The target was a histidine kinase from Bacillota.

Target sequence: MTEDELLENASKLTSITNQLKLISRLIENVEYARLSGDEPTVFYQINSGLLGIINEGLVDIQEVIKGVSDEICPD

Starting antibody Fv (heavy chain H: and light chain L:, each numbered sequentially): VH: QVQLPESGPRLVKPSETLSLTCSVSGESISKAKFIWTWIRQHPGKGLEWIGNIFAGGFTNYSPSLKTRLTISIDTSKNQFYLRLNSATAADTAVYYCARITLSIIEGFLLFLGLDVWGQGTTVTVSS VL: DIVMTQSPLSLPVTPGEPASISCRSSQSVLLAEDINPLDWYLQKPGQSPQLLIYLASNRASGVPDRFSGSGSGTYFTLKISRVEAEDVGVYYCMQDLMLPPTFGQGTKVEIK

Predicted complex (target, then binder):
Amino acid sequence: MTEDELLENASKLTSITNQLKLISRLIENVEYARLSGDEPTVFYQINSGLLGIINEGLVDIQEVIKGVSDEICPD
Amino acid sequence: QVQLPESGPRLVKPSETLSLTCSVSGESISKAKFIWTWIRQHPGKGLEWIGNIFAGGFTNYSPSLKTRLTISIDTSKNQFYLRLNSATAADTAVYYCARITLSIIEGFLLFLGLDVWGQGTTVTVSS
Amino acid sequence: DIVMTQSPLSLPVTPGEPASISCRSSQSVLLAEDINPLDWYLQKPGQSPQLLIYLASNRASGVPDRFSGSGSGTYFTLKISRVEAEDVGVYYCMQDLMLPPTFGQGTKVEIK
């Protein structure tokens, strides 16, 4: 694997880490609202399609991880 | 430039179904960050939210219209639709389609307002 | 349903003067922290509505900086620092916190 290929894959993994932090923060904010009894905020997040957006983000992350894995370990 | 022209019959007889199409151009209707909305305005009155639809087909309806209302989407045609059954004179209005953009701000998924509107189409329910 | 009440309902103005429109909600429209899903729209004569302000205080793209929004919870204000002739029309607030989203009854701004 060339130096350029190593840097490209490292950049992809760094981007995934940032996406996971964003997803985690979305989940934390809804859970905090739930624990605080802030039902309007919980309902707003669910009704905005939050669970669907999180799922799409996770699917995208899985595809990038598979792509990096295939490049590092081509079977 | 995104445009949302509404189309459909301008005259509907009482008890028939009011059917409208919103044709989206300049943007893909299938993007998850957009929500597609119907709004109406009765003659000389204010604005009334009718309902919305997500690209995946999930809908929310105004409680006052829910029993007569169907909103649907066809991503292959880049269109979404309004059907209002059992029309009455009270359904006479200008009908708008509009778009809301979703964004993540400070760790919340937020609606950023109805940022693109169609030109509106007048539907009259009369004998 | 959250009822949105605007004041005044009619607002005659002279170009160059400031203008202020208020919007009161029957329930708080505060989302956690300091986020308020409260929008302002302008419908100019013969036109579709256009977005002016979203989330209480953010100007939409292309909206002049003479428009500003403020408020939190149950009381919101749209201010025009110096009214221009092109600002005539009906102004609506809308809450988008709870389904169904609801509009105020409108404030007609016109030249006196």

Every structure and binding outcome here came from a prediction, and none was measured.

The first mutant was L:D96E, in CDR-L3, where the aspartate only grazed target Tyr44. The outcome was a binder likely on par with the starting design, which remained the running best. Glutamate also just brushed Tyr44, so the extra methylene apparently reached nothing useful.

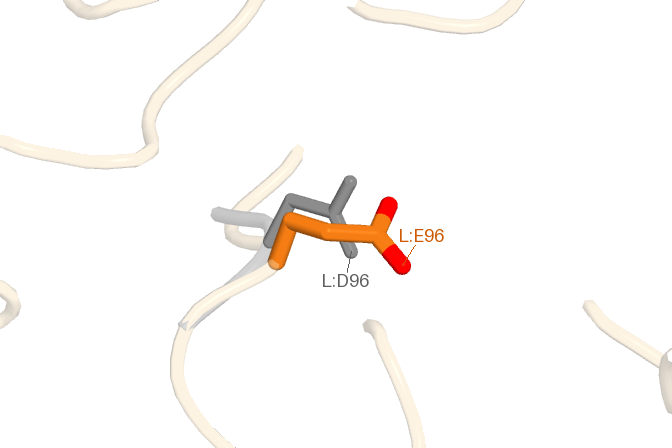
Close-up of L:D96E, with the old side chain gray and the new one orange; target residues, blue in close-ups, were too distant to draw here. Dashes in these pictures mark polar contacts in a single prediction; some don't hold up in repeat predictions, and the text doesn't count them.

Next came H:F54L in CDR-H2, replacing a ring that rested against target Ser48. The thing to know about this change is that it was predicted to leave the interaction alone, so it was not kept. Leucine only skimmed target Asn47, Ser48 and Gly49, while H:Ile35 picked up packing against Ser48. The ring had probably contributed little.

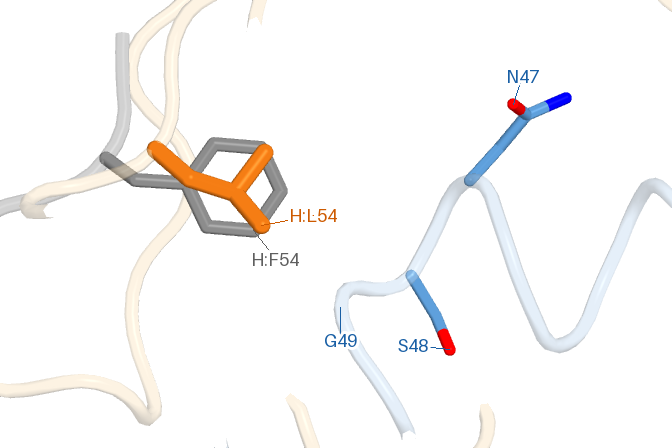
H:F54L beside target Asn47, Ser48 and Gly49.

The third mutant combined H:F54R, H:F111P and L:D96E. H:Phe54 lay against target Ser48 and L:Asp96 grazed Tyr44, while H:Phe111 in CDR-H3 packed against both and made a backbone hydrogen bond to Tyr44. I'd flag this one as probably indistinguishable from the running best, and it was dropped. H:Arg54 bonded to the backbone of target Asn47, but proline, which has no backbone NH, lost the Tyr44 bond and most of the packing. Gains and losses may have cancelled.

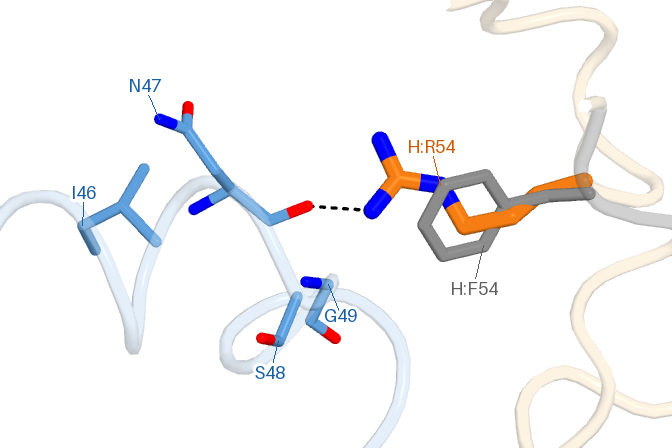
H:F54R with target Ile46, Asn47, Ser48 and Gly49.

H:F54Q then put an amide in place of the ring on target Ser48. The result was a tighter predicted binder, which became the running best. Glutamine hydrogen-bonded to the Ser48 backbone, and nearby H:Phe58 gained packing against target Ile46, Asn47 and Gly49. Ser48 sat at the end of a helix, where backbone groups often lack partners, so a polar side chain of the right reach plausibly suited it better than phenylalanine or leucine.

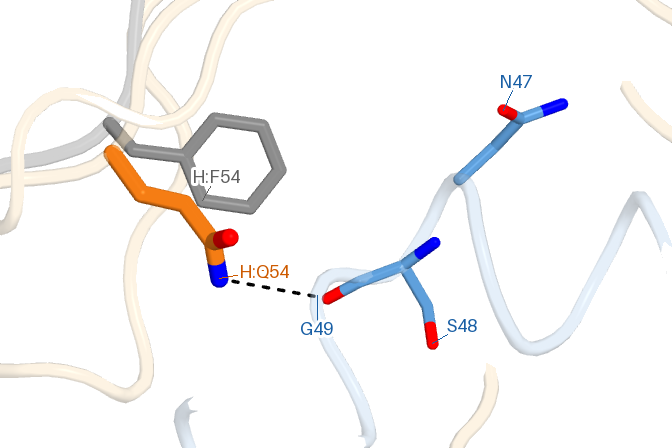
H:F54Q next to target Asn47, Ser48 and Gly49.

H:Q54N and L:L99A shortened two side chains together: the glutamine bonded to target Ser48, and a CDR-L3 leucine that by then only brushed target Asn47. This binder was likely looser than the running best, and neither change was kept. It could not be placed on the target with confidence, so no contacts explained the loss. Reduced reach was a reasonable guess, but either change could have been responsible.

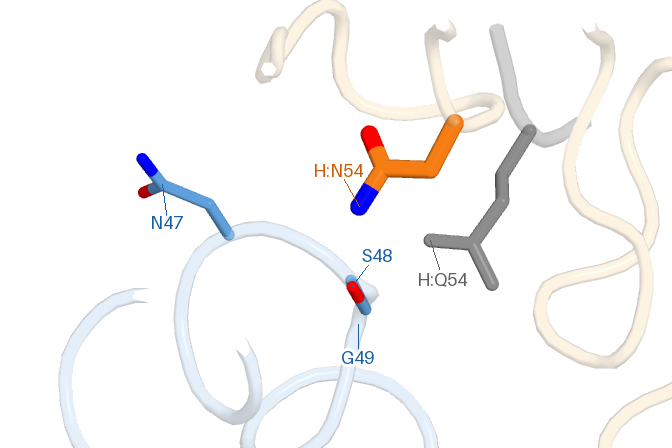
H:Q54N with target Asn47, Ser48 and Gly49.

H:F111M replaced a ring that now packed against target Tyr44, Asn47 and Ser48, at a position whose backbone bonded to Tyr44. The main point is that it was predicted to strengthen the interaction greatly, and it was carried forward. Methionine kept the bond and the Tyr44 packing, while H:Phe58 and H:Phe108 actually lost some target contacts. The contacts alone did not explain so large a gain. Perhaps a flexible, unbranched side chain fitted against the helix more easily than a rigid ring.

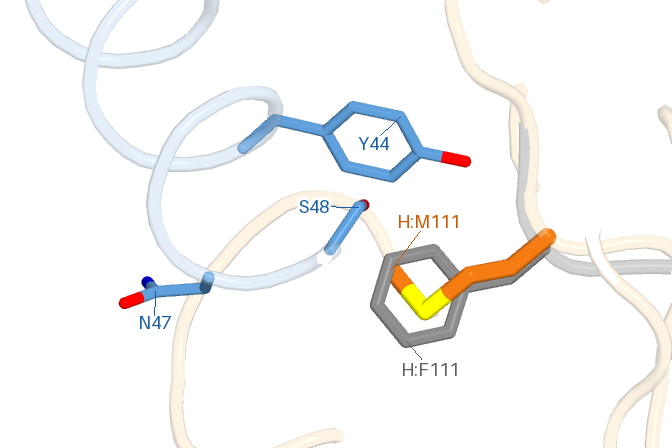
H:F111M alongside target Tyr44, Asn47 and Ser48.

H:L109R changed a CDR-H3 leucine that lay against target Ser48, Leu50 and Ile53 and made a backbone hydrogen bond to Gln45. Flag this one as probably far looser than the running best, which stayed as it was. No reliable binding pose emerged. The likely trouble was putting a long, charged side chain on a hydrophobic patch, where it would have to shed water with little compensation.

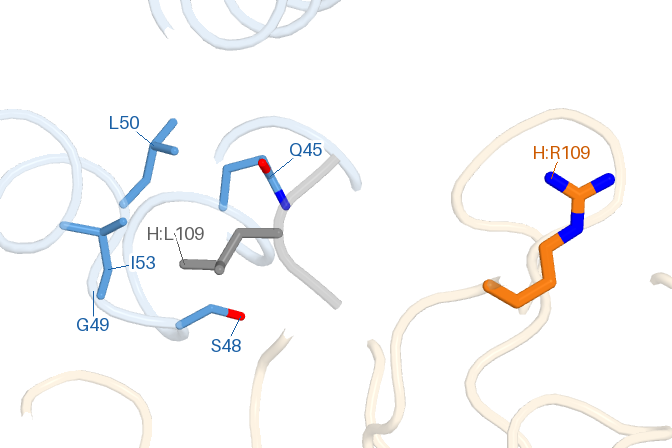
H:L109R laid onto the earlier design's pose, with target Gln45, Ser48, Gly49, Leu50 and Ile53.

The next mutant paired H:L102N in CDR-H3 with L:L97F in CDR-L3. H:Leu102 scarcely reached target Ser48, and L:Leu97 packed against Tyr44. Together they gave a tighter predicted binder, the new running best. H:Asn102 bonded to the Ser48 backbone and packed against target Ile53, while L:Phe97 reached target Pro40. H:Ala32 also gained contacts with target Ile53 and Glu56, including a backbone hydrogen bond to the latter. These gains apparently outweighed the loss of the bonds from H:Gln54 to Ser48 and from H:Asn60 to Asn47, though this mutant alone could not divide the credit.

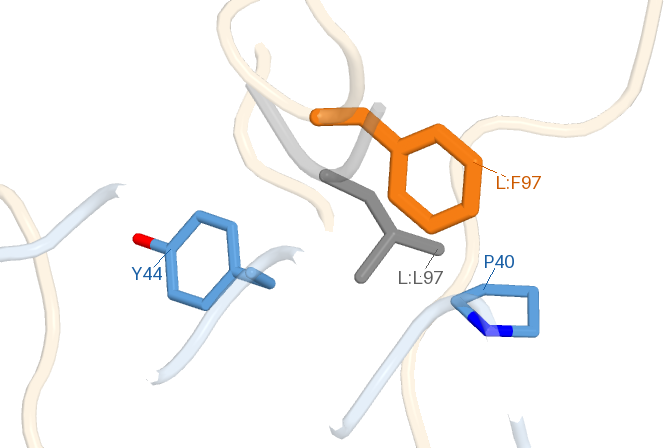
L:L97F with target Pro40 and Tyr44.

H:N102H then replaced the asparagine that contacted target Ser48 and Ile53. The outcome was a binder likely looser than the running best, so asparagine stayed. Histidine kept both local contacts, but H:Ala32 lost its packing on Ile53 and its bond to Glu56, and H:Ile104 lost target Leu22. The bulkier ring may have satisfied its own partners while nudging other residues away from theirs.

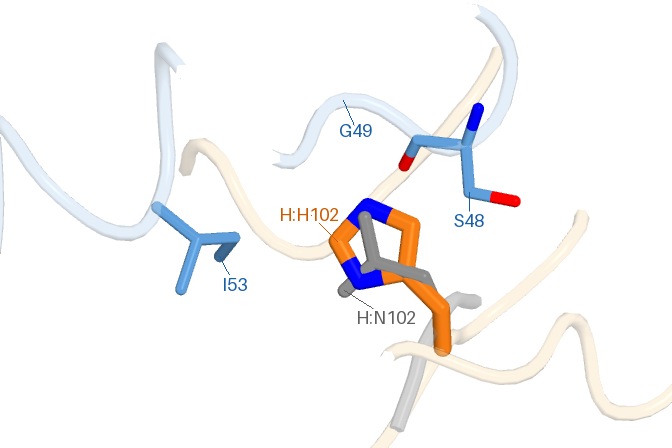
H:N102H near target Ser48, Gly49 and Ile53.

H:S30N, in CDR-H1, changed a serine in glancing contact with target Glu56. What matters here is that the modelled interaction was about as strong as before, and the change was not adopted. Asparagine remained just as peripheral, and new packing elsewhere, by H:Gln54 on target Gly49 and L:Leu31 on Pro40, brought no evident benefit.

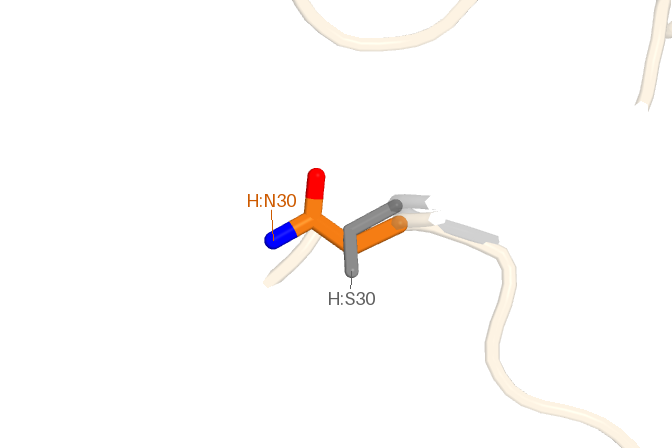
H:S30N, with no target residue near enough to draw.

H:M111E put a charge where methionine packed against target Tyr44 and Ser48 and made the backbone bond to Tyr44. I'd mark it as probably indistinguishable from the running best, which kept methionine. Glutamate preserved those contacts and added a hydrogen bond to Ser48, while H:Leu109 lost its backbone bond to that same residue. That looked like an even trade, and it fitted the idea that a flexible, unbranched shape mattered more here than hydrophobicity.

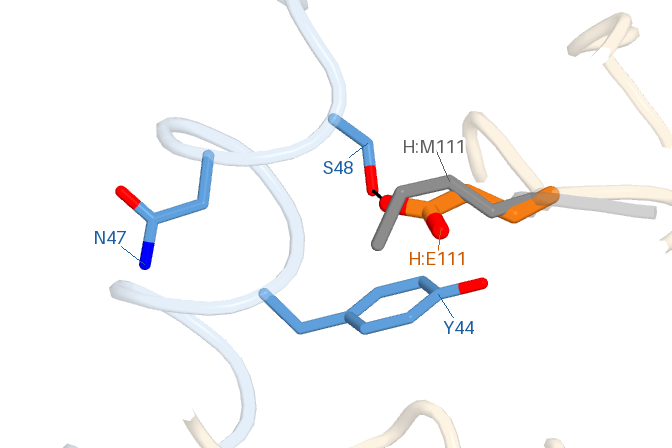
H:M111E beside target Tyr44, Asn47 and Ser48.

H:L109V, H:L110I and L:L99M came together. H:Leu109 packed against target Ser48, Gly49, Leu50 and Ile53, with backbone bonds to Gln45 and Ser48. H:Leu110 grazed Tyr44, and L:Leu99 rested on Asn47. The resulting binder was predicted to be tighter, and all three changes entered the running best. H:Val109 kept both bonds and most of the packing, giving up Gly49 and reaching target Leu26. The other two kept their predecessors' contacts, and H:Gln54 gained a bond to the backbone of target Ile46. Beta-branched residues may have steadied CDR-H3, but none of these changes was tested alone.

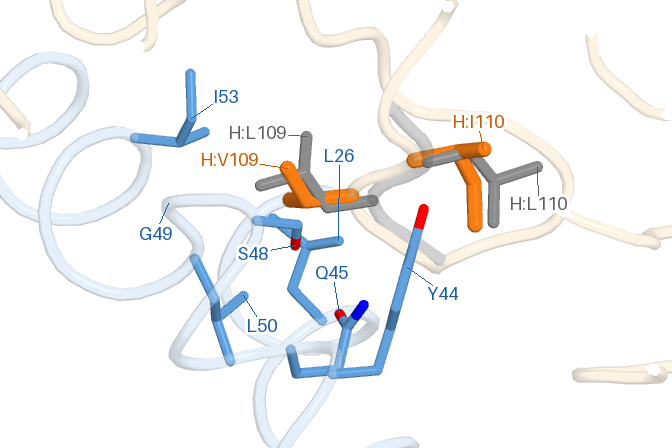
H:L109V and H:L110I with target Leu26, Tyr44, Gln45, Ser48, Gly49, Leu50 and Ile53.

L:F97M replaced the ring lying against target Pro40 and Tyr44. This binder was likely on par with the running best, so phenylalanine stayed. Methionine covered the same two residues, suggesting that the site did not require an aromatic side chain.

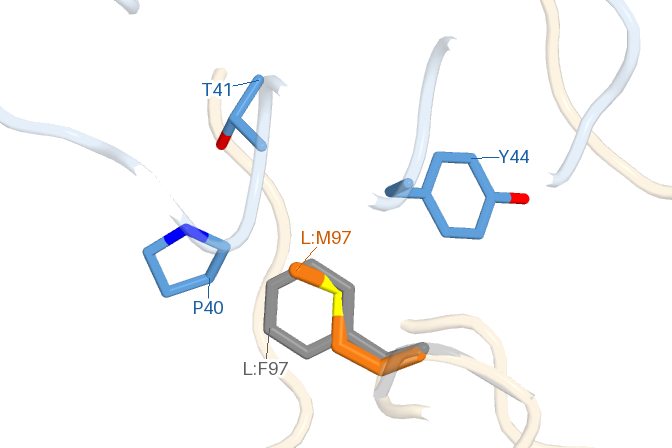
L:F97M with target Pro40, Thr41 and Tyr44.

L:D96V made a hydrophobic residue of the aspartate at the edge of target Tyr44. The thing to know is that it left predicted binding essentially unchanged, and it was not kept. Valine hardly touched Tyr44 either. As with glutamate earlier, the side chain seemed too peripheral to matter much, and its negative charge appeared dispensable.

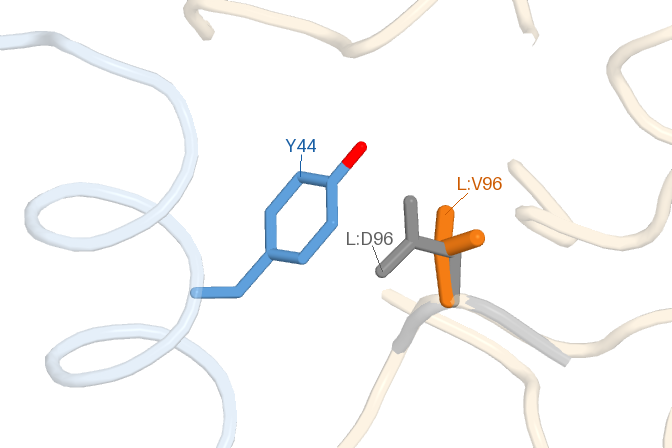
L:D96V near target Tyr44.

L:F97L restored the original leucine where phenylalanine contacted target Pro40 and Tyr44. Flag it as probably indistinguishable from the running best, which again stayed put. Leucine held Tyr44 and gave up Pro40 at no clear cost. That hinted that H:L102N had supplied most of the earlier paired gain, although other positions had changed since then.

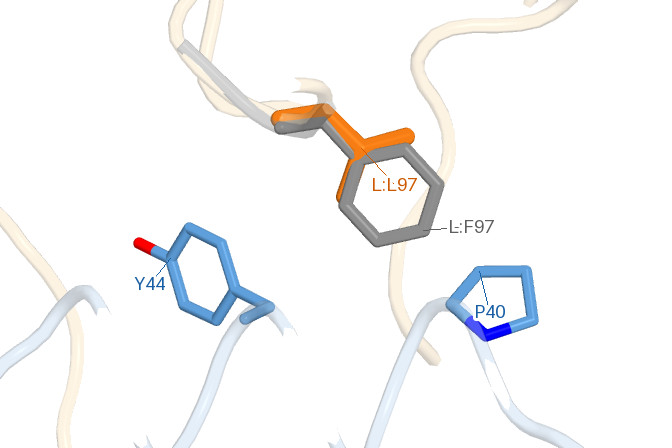
L:F97L beside target Pro40 and Tyr44.

Another mutant combined H:F58E, H:M111P and L:M99L. H:Phe58 packed against target Ile46, H:Met111 against Tyr44 and Ser48 with its backbone bond to Tyr44, and L:Met99 against Asn47. The combination gave a looser predicted binder and was dropped. H:Glu58 made no stable target contact, H:Pro111 kept the packing but lost the bond, and L:Leu99 still rested on Asn47. H:Gln54 and H:Asn60 also lost hydrogen bonds to the target, though H:Glu106 gained one. The heavy-chain changes were the likelier culprits, but proline had appeared in a neutral combination before and could not be blamed alone.

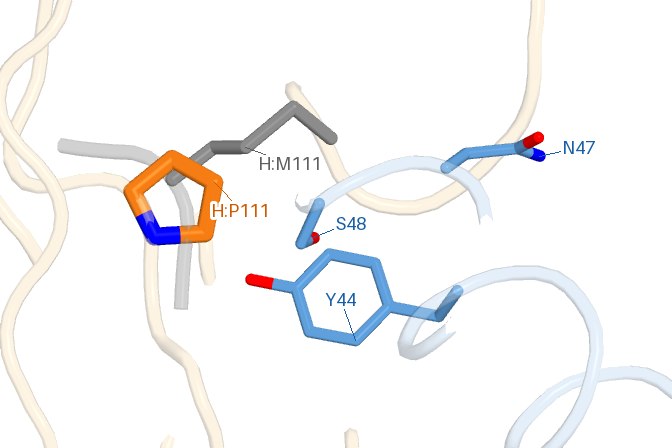
H:M111P with target Tyr44, Asn47 and Ser48.

L:D96K and L:F97P changed neighbours in CDR-L3, where the aspartate grazed target Tyr44 and the phenylalanine covered Pro40 and Tyr44. The outcome was a binder likely looser than the running best, and neither change was kept. Both new residues only brushed Tyr44, nearby light-chain contacts shifted around target Pro40 and Thr41, and H:Gln54 lost its bond to Ile46. Proline plausibly removed useful packing and reshaped the loop, though lysine's charge may also have contributed.

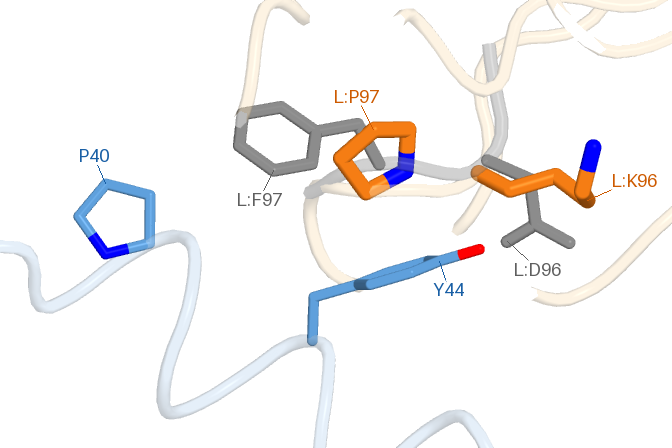
L:F97P and L:D96K with target Pro40 and Tyr44.

The best design overall carried H:F54Q, H:L102N, H:L109V, H:L110I, H:F111M, L:L97F and L:L99M. It was predicted to bind far more tightly than the starting Fv, with a confidently modelled interface.

Final sequence: VH: QVQLPESGPRLVKPSETLSLTCSVSGESISKAKFIWTWIRQHPGKGLEWIGNIQAGGFTNYSPSLKTRLTISIDTSKNQFYLRLNSATAADTAVYYCARITNSIIEGFVIMLGLDVWGQGTTVTVSS VL: DIVMTQSPLSLPVTPGEPASISCRSSQSVLLAEDINPLDWYLQKPGQSPQLLIYLASNRASGVPDRFSGSGSGTYFTLKISRVEAEDVGVYYCMQDFMMPPTFGQGTKVEIK

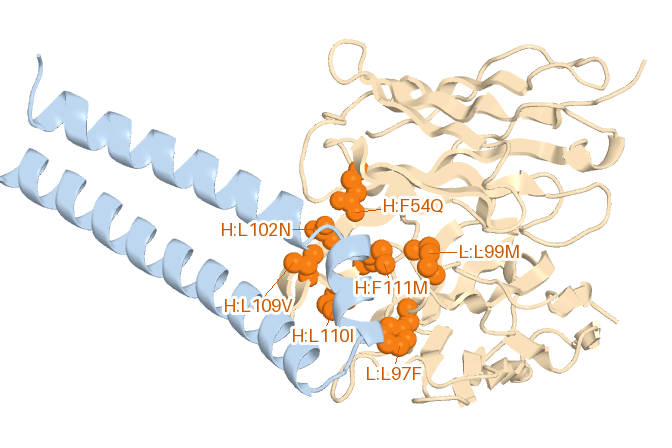
The final complex, with the target pale blue, the binder pale orange and side chains that differ from the start as orange spheres.

The predictions favored a binder whose CDR-H3 made backbone hydrogen bonds to target Asn29, Tyr44, Gln45 and Ser48, with H:Ile104 and H:Val109 covering the hydrophobic surface of Leu22, Leu26, Leu50 and Ile53. They favored a compact aliphatic residue at H:109 and a flexible, unbranched one at H:111, where methionine far outdid phenylalanine and glutamate matched methionine. Around the helix end at target Ile46 to Ser48, they preferred amides able to bond to the backbone: glutamine at H:54 and asparagine at H:102, with H:Phe58 resting on Ile46. At L:97, leucine, methionine and phenylalanine served about equally against target Tyr44, while H:30 and L:96 offered no gain.

The predictions argued against arginine at H:109 and histidine at H:102. Less certainly, because the changes came in groups, they also disfavored shortening H:54 and L:99 together, combining glutamate at H:58 with proline at H:111, and placing lysine and proline at L:96 and L:97.